Mutations in a minibinder against the phosphatase PtpB

The target was the low molecular weight protein-tyrosine-phosphatase PtpB from Staphylococcaceae: MKIIFICTGNTCRSPLAESYARTKFDGGEFESRGLMAFSGETSSETIDIIERESLVPPSGPSQLRPEDVADSLLLTMTEEHKMMVIQRYPGADVRMISEFAEGTKKPIADPYGGSAKEYELVYNQLKSYIDKFNL

The starting design was a 66-residue minibinder: SKEEIMRRMNILYEEYHRLQKQSQRLYEEKDGMGKENHKEINEKIMSLIQQKVEIMETLEELMEMQ

Here is the predicted structure of the unmutated complex.
């Protein structure tokens, strides 16, 4: 089963989730996409965490496409991400990462424009959810 | 024009982030409440989610016009 993490730009939250999941579940199929990936690069704060923790590098920002949806579980950071995916792809298997991990609907905070501390909090939250994955 | 489209996209992107910060504050308030008191705050959160979805839909349309 392929898992695709979804956030807005694929520069902050979803690449970090991809990198951690690919590191924790060696040989698992994990990718990430953005709903509005305009071009650009993984944020320097996300790269700093990836390097510090020796995580597998992410694949780089990429827009979610119809071919990604088939045979994949899409895990979103927020409820609005989930609603957008369902609207665009009504048959998609999409859930919030918190729903999949523990059955709650807590969003992953958006660290965009924030400090390294805000990125650390996001990383710890993502780790906590991904550690609960039963694959 | 491309310049006008980009200006509109930037305005919407800033508004999306403003709404996102409002949502984060509501979720923080919710964490401090008993579960029986969640109905009103959940309605506010859902209202913000709908506004963010509408902005993202408009951004998607503007991206396609480029």
């Amino acid at each position: 089963m392929k898992i695709i993490f979804i956030c807005t730009g694929n520069t902050c939250r979803s690449p970090l989730a991809e990198s951690y999941a690919r590191t924790k579940f060696d040989g698992g199929e994990f990718e990430s996409r953005g709903l509005m990936a305009f071009s650009g690069e993984t944020s320097s704060e996300t790269i700093d965490i990836i390097e510090r923790e020796s995580l597998v590098p992410p694949s780089g920002p990429s827009q979610l496409r119809p071919e990604d949806v088939a045979d994949s579980l899409l895990l979103t950071m927020t409820e609005e991400h989930k609603m957008m995916v369902i609207q665009r792809y009504p048959g998609a298997d999409v859930r919030m990462i918190s729903e999949f991990a523990e059955g709650t609907k807590k969003p992953i905070a958006d660290p965009y424009g924030g400090s390294a501390k805000e990125y650390e909090l996001v990383y710890n939250q993502l780790k906590s959810y991904i550690d609960k994955f039963n694959l | 024009s491309k310049e006008e489209i980009m200006r509109r996209m930037n305005i919407l992107y800033e508004e999306y982030h403003r709404l996102q910060k409002q949502s984060q504050r509501l979720y923080e308030e919710k964490d401090g409440m008993g579960k029986e008191n969640h109905k009103e705050i959940n309605e506010k959160i859902m209202s913000l989610i709908q506004q963010k979805v509408e902005i993202m839909e408009t951004l998607e349309e503007l991206m396609e016009m480029q």

The site comprised a helical stretch of the target, bearing E79, E80, M83, M84 and Q87, and several neighboring loops. The binder's first helix ran along the loops, from target F38 past T8 to the segment between P107 and Y112. Its second helix lay against the target helix and reached on to target L35, M36 and F38. All structures and binding outcomes described here were predicted computationally, and none was measured. Each trial mutated the incumbent, the best design up to that point, and was judged against it.

Trial 1. Engineered into the starting design, R7E and V53L preserved predicted binding. Binder position 7 made no lasting contact as either arginine or glutamate. On the second helix, V53 had rested on target E80 and M83, whereas the longer leucine lay on target M84 and Q87. Binder Y13 picked up target M36, while Q20 and Q24 lost their packing on target D110 and A109. The exchange appeared roughly even, and the starting design remained the incumbent.

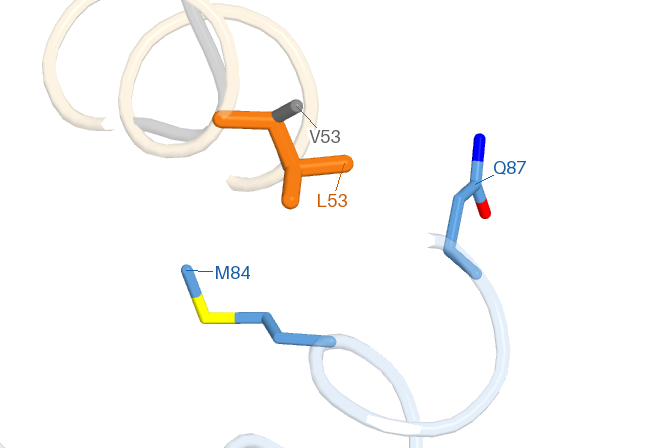
V53L beside target M84 and Q87, with the old binder laid onto the new pose, the old side chain in gray, the new one in orange and target residues in blue. Dashes in these pictures mark polar contacts in a single prediction; the text goes by what most predictions agree on, which may be fewer bonds.

Trial 2. Modelled engagement of the target by the Q50I and M56F variant was essentially unchanged. Binder position 50 stayed clear of the target, and phenylalanine at 56 covered target L35, M36 and M84, as methionine had. This hydrophobic patch seemed to accept a ring without rewarding it. Neither mutation was kept.

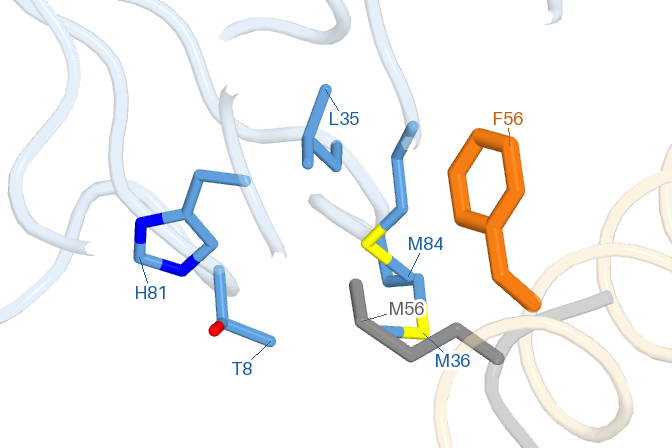
M56F among target T8, L35, M36, H81 and M84.

Trial 3. For the Y27K and K52Y variant, predicted affinity was similar to the incumbent's. Tyrosine at binder position 52 lay against target E80 and M84 but gave up the lysine's salt bridge to E80. On the first helix, the new K27 left target P107 and formed that bridge instead. One lysine may therefore have stood in for the other. The pair was set aside.

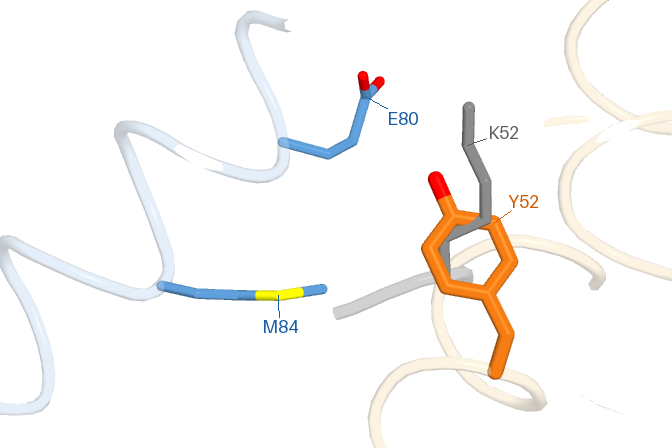
K52Y with target E80 and M84.

Trial 4. With I49K and E60M in place, computed binding stayed level. Binder I49 had spanned target E79, E80 and M83, and lysine retained only E80. Farther along the second helix, E60 had merely grazed target M84, while methionine settled against target M36 and R88. A loss and a gain could have cancelled, or both could have been minor. The incumbent stood.

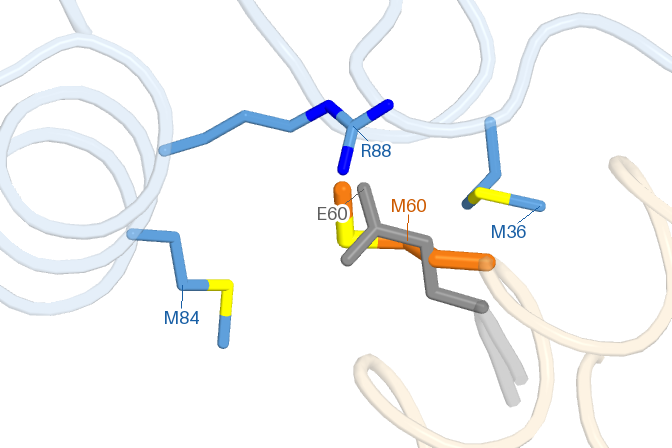
E60M near target M36, M84 and R88.

Trial 5. Introduced together, Q50M and E60M tightened predicted binding. Binder M60 again leaned on target R88, whose long aliphatic stem offers a surface for nonpolar side chains. M50 just brushed target M83, where glutamine had made no stable contact. Extra hydrophobic cover with I49 intact was a plausible explanation, although neither methionine was tested alone. Both were carried forward in the new incumbent.

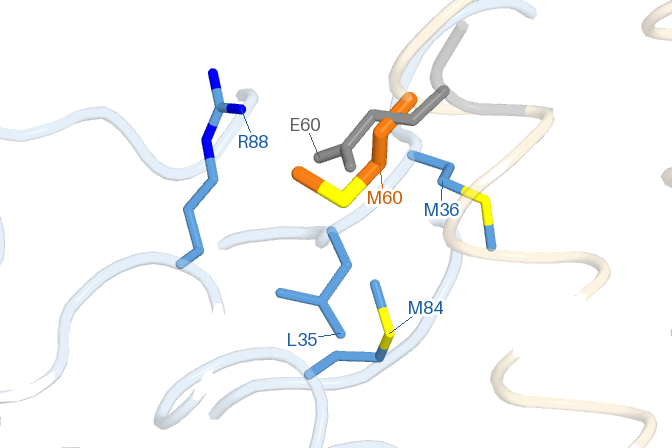
E60M with target L35, M36, M84 and R88.

Trial 6. Engagement of the target by the E57K variant intensified in the prediction. On the second helix, lysine did what glutamate had done, lying on target M84 and hydrogen bonding to target Q87, so its own contacts did not explain the gain. Elsewhere, binder M60 and M63 gained target M36 and F38 respectively, while binder M6 and Y13 lost some loop contacts. The charge reversal may have suited a target helix carrying the acidic E79 and E80. This variant became the incumbent.

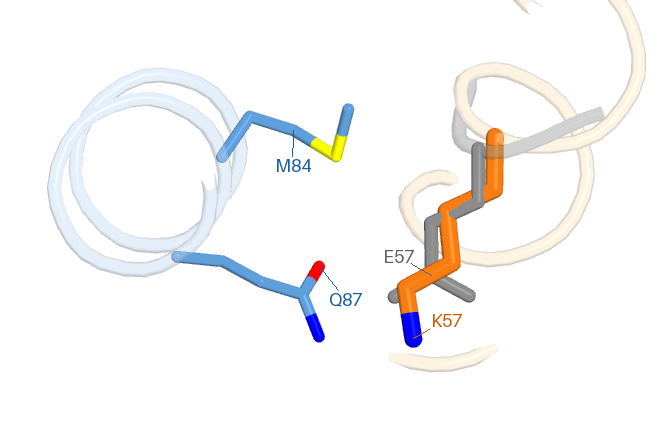
E57K beside target M84 and Q87.

Trial 7. The variant carrying I49K and K52Q had far lower predicted affinity than the incumbent. Binder Q52 lost both the packing and the salt bridge with target E80. K49 supplied a replacement bridge but surrendered isoleucine's hold on target E79 and M83, and binder M50, V53 and K57 also lost packing on that helix. A salt bridge apparently could not make up for the lost fit. Since I49K had been tolerated in trial 4, the combination may have been responsible. Both were discarded.

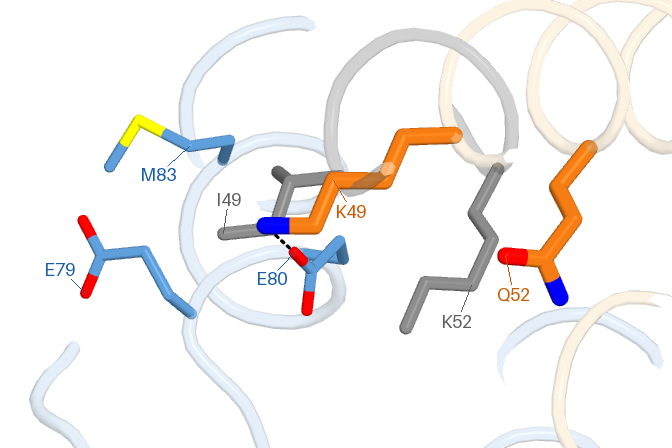
I49K and K52Q opposite target E79, E80 and M83.

Trial 8. With Q24I and L59F in place, modelled binding fell. Isoleucine at binder position 24 lost glutamine's faint touch on target A109, while phenylalanine at 59 reached target F38 as well as M36. The binder shifted, bringing its M6, N10 and Y13 onto target F38 but losing contacts with target P107, E79 and M83. One end of the interface seemed to gain at the other's expense, and the incumbent was retained.

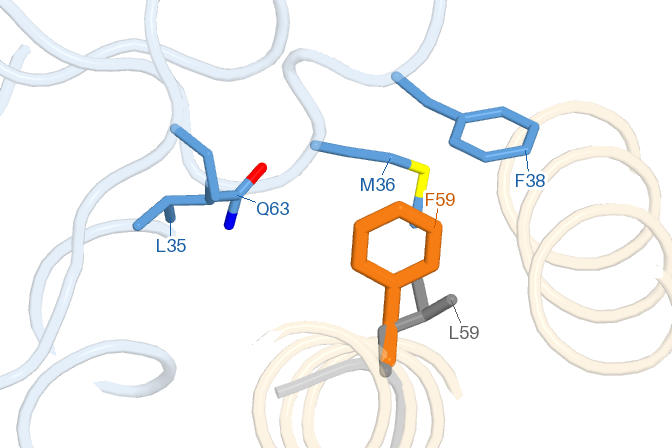
L59F among target L35, M36, F38 and Q63, with the old binder laid onto the new pose.

Trial 9. Built into the incumbent, M60I left predicted binding about where it was. The shorter, branched side chain kept target M36 but no longer reached target R88, which formed a salt bridge with binder E64. That bridge may have offset the lost packing. Methionine stayed at position 60.

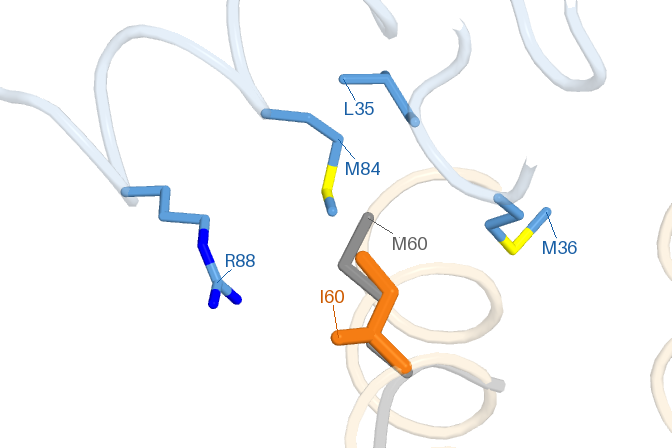
M60I with target L35, M36, M84 and R88.

Trial 10. Computed engagement by the Y16F variant held steady. Removing the hydroxyl from this first-helix residue eliminated its hydrogen bond to target T8 and left only a glancing contact. That bond evidently contributed little in this background, perhaps because water can satisfy the same groups. The tyrosine was retained.

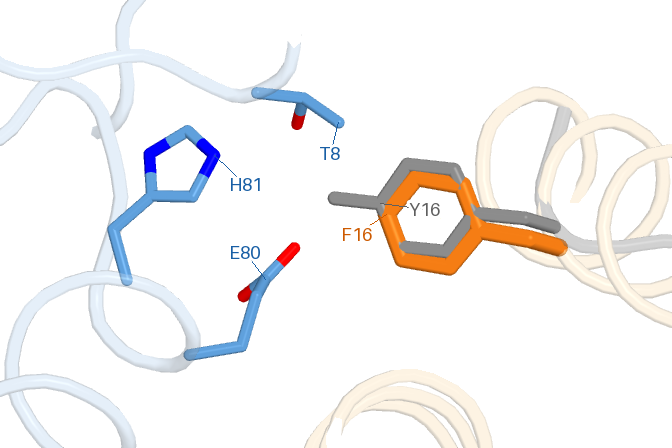
Y16F near target T8, E80 and H81.

Trial 11. For the Q20M and Y27K variant, expected affinity was far below the incumbent's. Methionine could not reproduce the hydrogen bond from binder Q20 to target D110. K27 gave up target P107 and, unlike in trial 3, scarcely reached target E80. The pose moved, and binder I49, M50 and K52 each lost packing on the target helix. Releasing two loop contacts together may have unseated the binder, but the cost could not be divided between the mutations. Neither was kept.

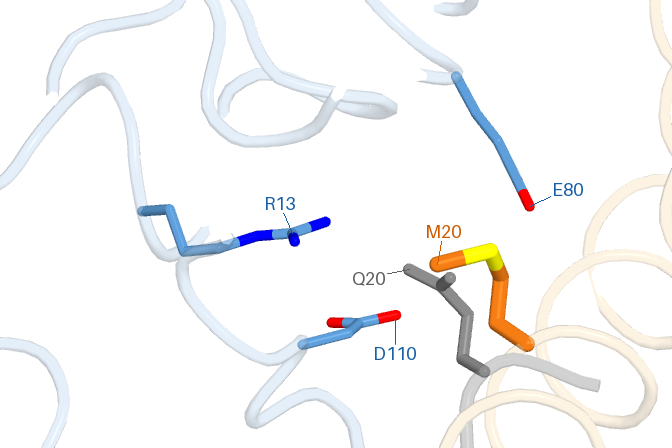
Q20M with target R13, E80 and D110.

Trial 12. With Q24D and L59V in place, predicted binding rose sharply. Where binder Q24 had only skimmed target A109, aspartate sat against it and hydrogen bonded to the backbone of target D110. A short carboxylate is well suited to accepting a bond from a loop's backbone amide. Valine at binder position 59 kept target M36 and added F38. Binder M6 and Y13 also closed onto that loop, although V53, M60 and M63 each shed some packing. Better seating at both ends was a likely reason, with neither mutation isolated. Both entered the new incumbent.

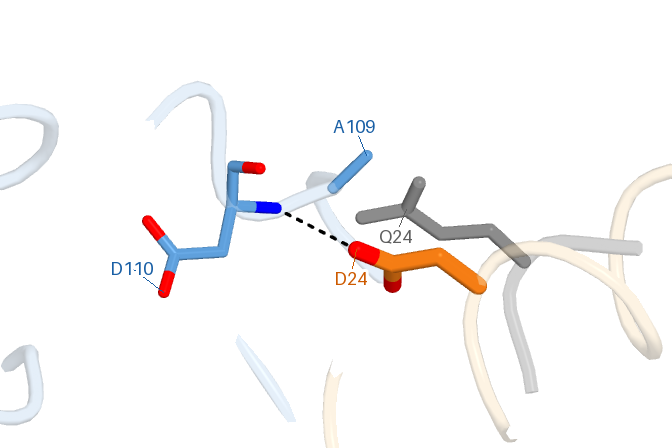
Q24D beside target A109 and D110.

Trial 13. Engineered into this incumbent, I55L and M63G greatly loosened modelled binding. Binder position 55 lost only a marginal touch on target M36. Glycine at 63, near the end of the second helix, removed a side chain that had lain across target F38 and Q63. Glycine also tends to destabilize helices, which made it the likelier cause, though it was not tested separately. The pair was dropped.

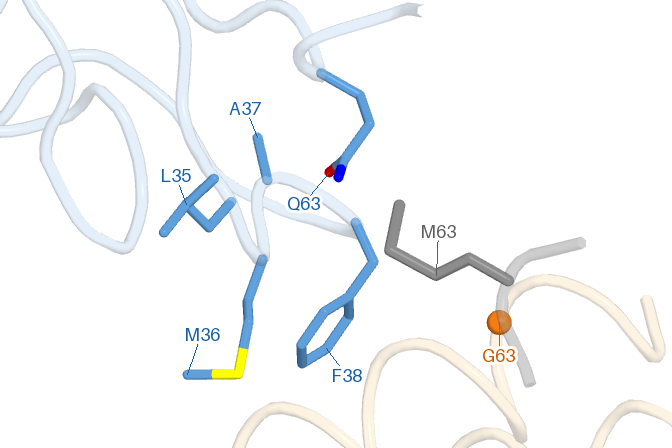
M63G near target L35, M36, A37, F38 and Q63.

Trial 14. Predicted engagement by the K52L and M60I variant persisted much as before. Binder L52 still rested on target E80 without the salt bridge, and binder Q20 gained a hydrogen bond to that glutamate. I60 matched methionine's contacts with target M84 and R88. Set beside trials 3 and 7, this suggested that the charge at 52 was dispensable when packing survived and target E80 found another polar partner. The incumbent was unchanged.

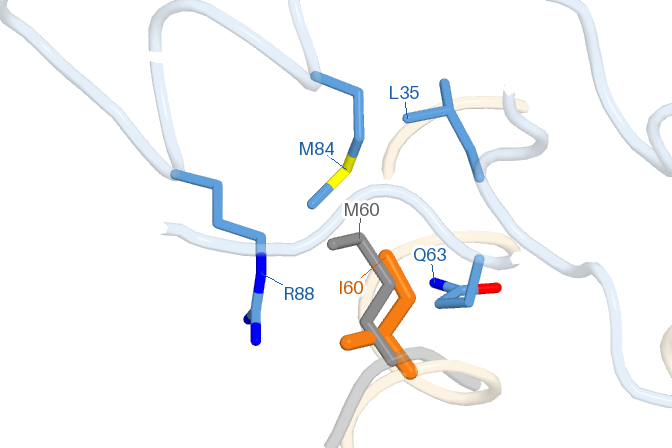
M60I with target L35, Q63, M84 and R88.

Trial 15. The M6I variant had a computed affinity close to the incumbent's. Early in the first helix, methionine had reached target F38, and isoleucine did not. Binder M9, Y13, V59 and M63 also surrounded that ring, which probably made the contact redundant. The mutation was not adopted.

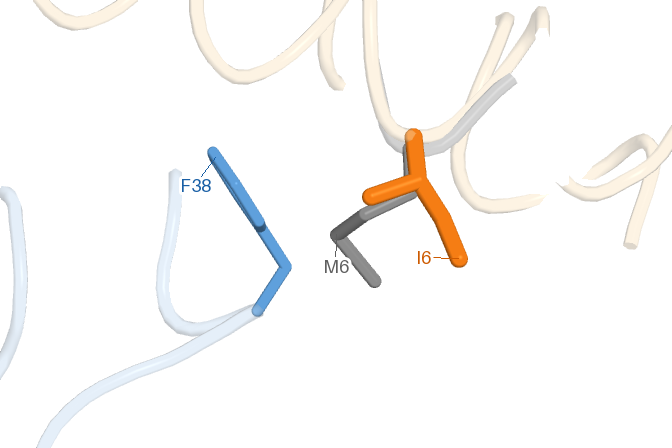
M6I and target F38.

Trial 16. With H17W and I49Y in place, predicted binding fell steeply. Tryptophan at binder position 17 stayed against target Y112 but lost histidine's hydrogen bond to target D110. Tyrosine at 49 kept target E80 and traded E79 and M83 for M84. Binder Y16, Q20 and K21 also lost contacts with target T8, D110 and Y112 respectively. The added bulk may have disturbed the seating of the first helix, and both mutations were rejected.

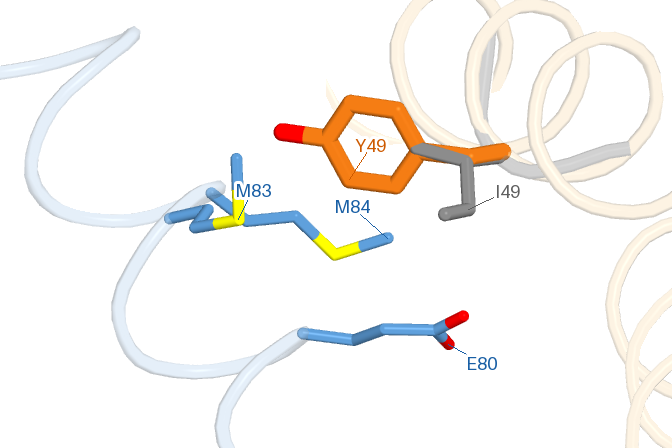
I49Y beside target E80, M83 and M84, with the old binder laid onto the new pose.

Trial 17. Added to the incumbent, Y27W and M56K severely weakened predicted binding. Binder M56 had nestled among target L35, M36, E80, H81 and M84, and lysine kept only L35, probably because its charge was costly to bury there. W27 left target P107 for E79, E80 and M83, hydrogen bonding to E80. Along the first helix, E14 gained a hydrogen bond to target Y112, but Y16 and K21 lost theirs to the target loops. Either mutation could have driven the rearrangement, and neither was carried forward.

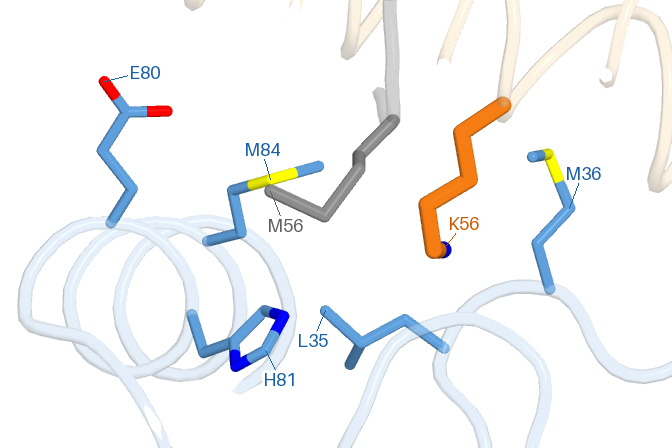
M56K among target L35, M36, E80, H81 and M84.

Trial 18. Modelled engagement waned markedly with I49Y alone. The ring lay on target E80, M83 and M84 and let go of E79. Binder M50 lost target M83, Y27 lost target P107, and Y16 lost its bond to target T8. Given trial 10, that last loss was more likely a symptom than the cause, with an oversized residue at 49 straining the wider fit. I49Y could thus have sufficed for the drop in trial 16, leaving the effect of H17W unknown. Isoleucine stayed.

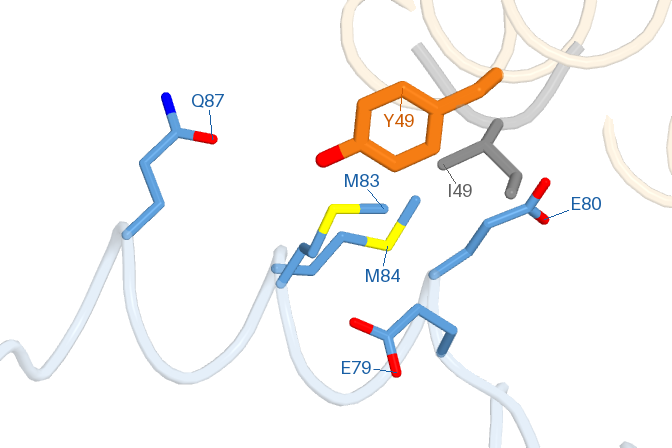
I49Y with target E79, E80, M83, M84 and Q87.

Trial 19. For the M56Y and K57R variant, predicted affinity was far lower than the incumbent's. Binder Y56 retained target L35, M36 and M84 but lost E80 and H81, while R57 left target M84 and only brushed Q87. Binder Y16, I49 and M50 lost contacts too. Phenylalanine at 56 had been tolerated in trial 2, so the ring alone was an incomplete explanation. The added hydroxyl, the arginine or the changed background could each have mattered. The incumbent stood.

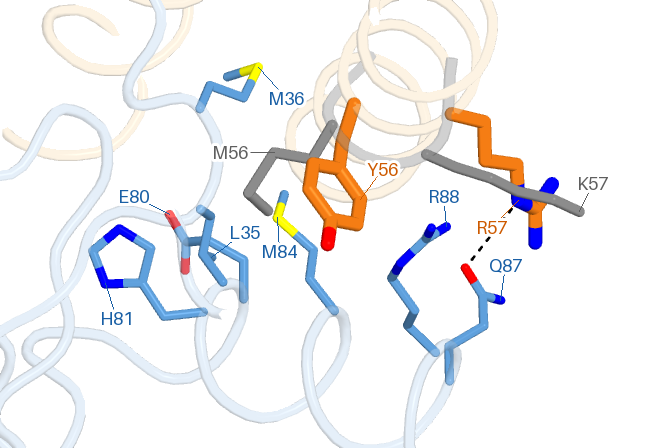
M56Y and K57R with target L35, M36, E80, H81, M84, Q87 and R88.

The best design overall came from trial 12. It carried Q24D, Q50M, E57K, L59V and E60M, had a confidently modelled interface, and ranked far above the start in predicted binding: SKEEIMRRMNILYEEYHRLQKQSDRLYEEKDGMGKENHKEINEKIMSLIMQKVEIMKTVMELMEMQ

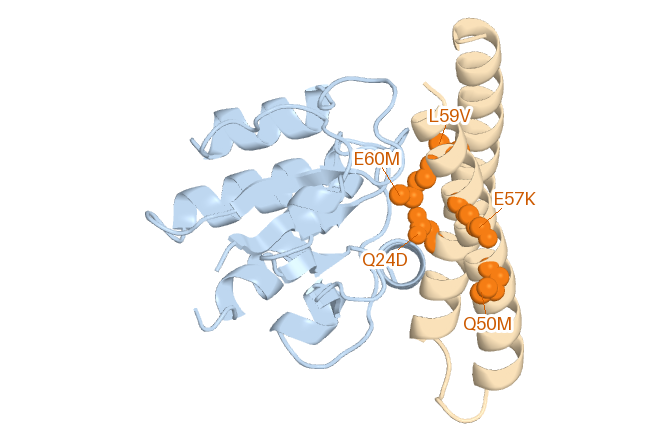
The final complex, with the target in pale blue, the binder in pale orange and the side chains that differ from the start as orange spheres.

Against this target, the predictions favored a largely hydrophobic second helix with closely fitted side chains. Isoleucine at 49 covered target E79, E80 and M83, methionine at 56 filled the space between the target helix and L35 and M36, and methionine at 63 covered target F38. Lysine was preferred to glutamate at 57, and methionines at 50 and 60 helped as a pair, with isoleucine serving about as well at 60. Position 52 appeared to need a side chain that stayed against target E80, charged or not. On the first helix, the favored arrangement had polar H17, Q20 and D24 around target D110 and tyrosine at 27 on target P107, with D24 helping in combination with valine at 59. Binder M6 and the Y16 hydroxyl each seemed expendable.

The clearest thing to avoid was tyrosine at binder position 49. On the less certain evidence of paired mutations, the predictions also disfavored lysine or tyrosine at 56, glycine at 63, Q24I with L59F, and giving up the existing contacts at 49 and 52, or at 20 and 27, together.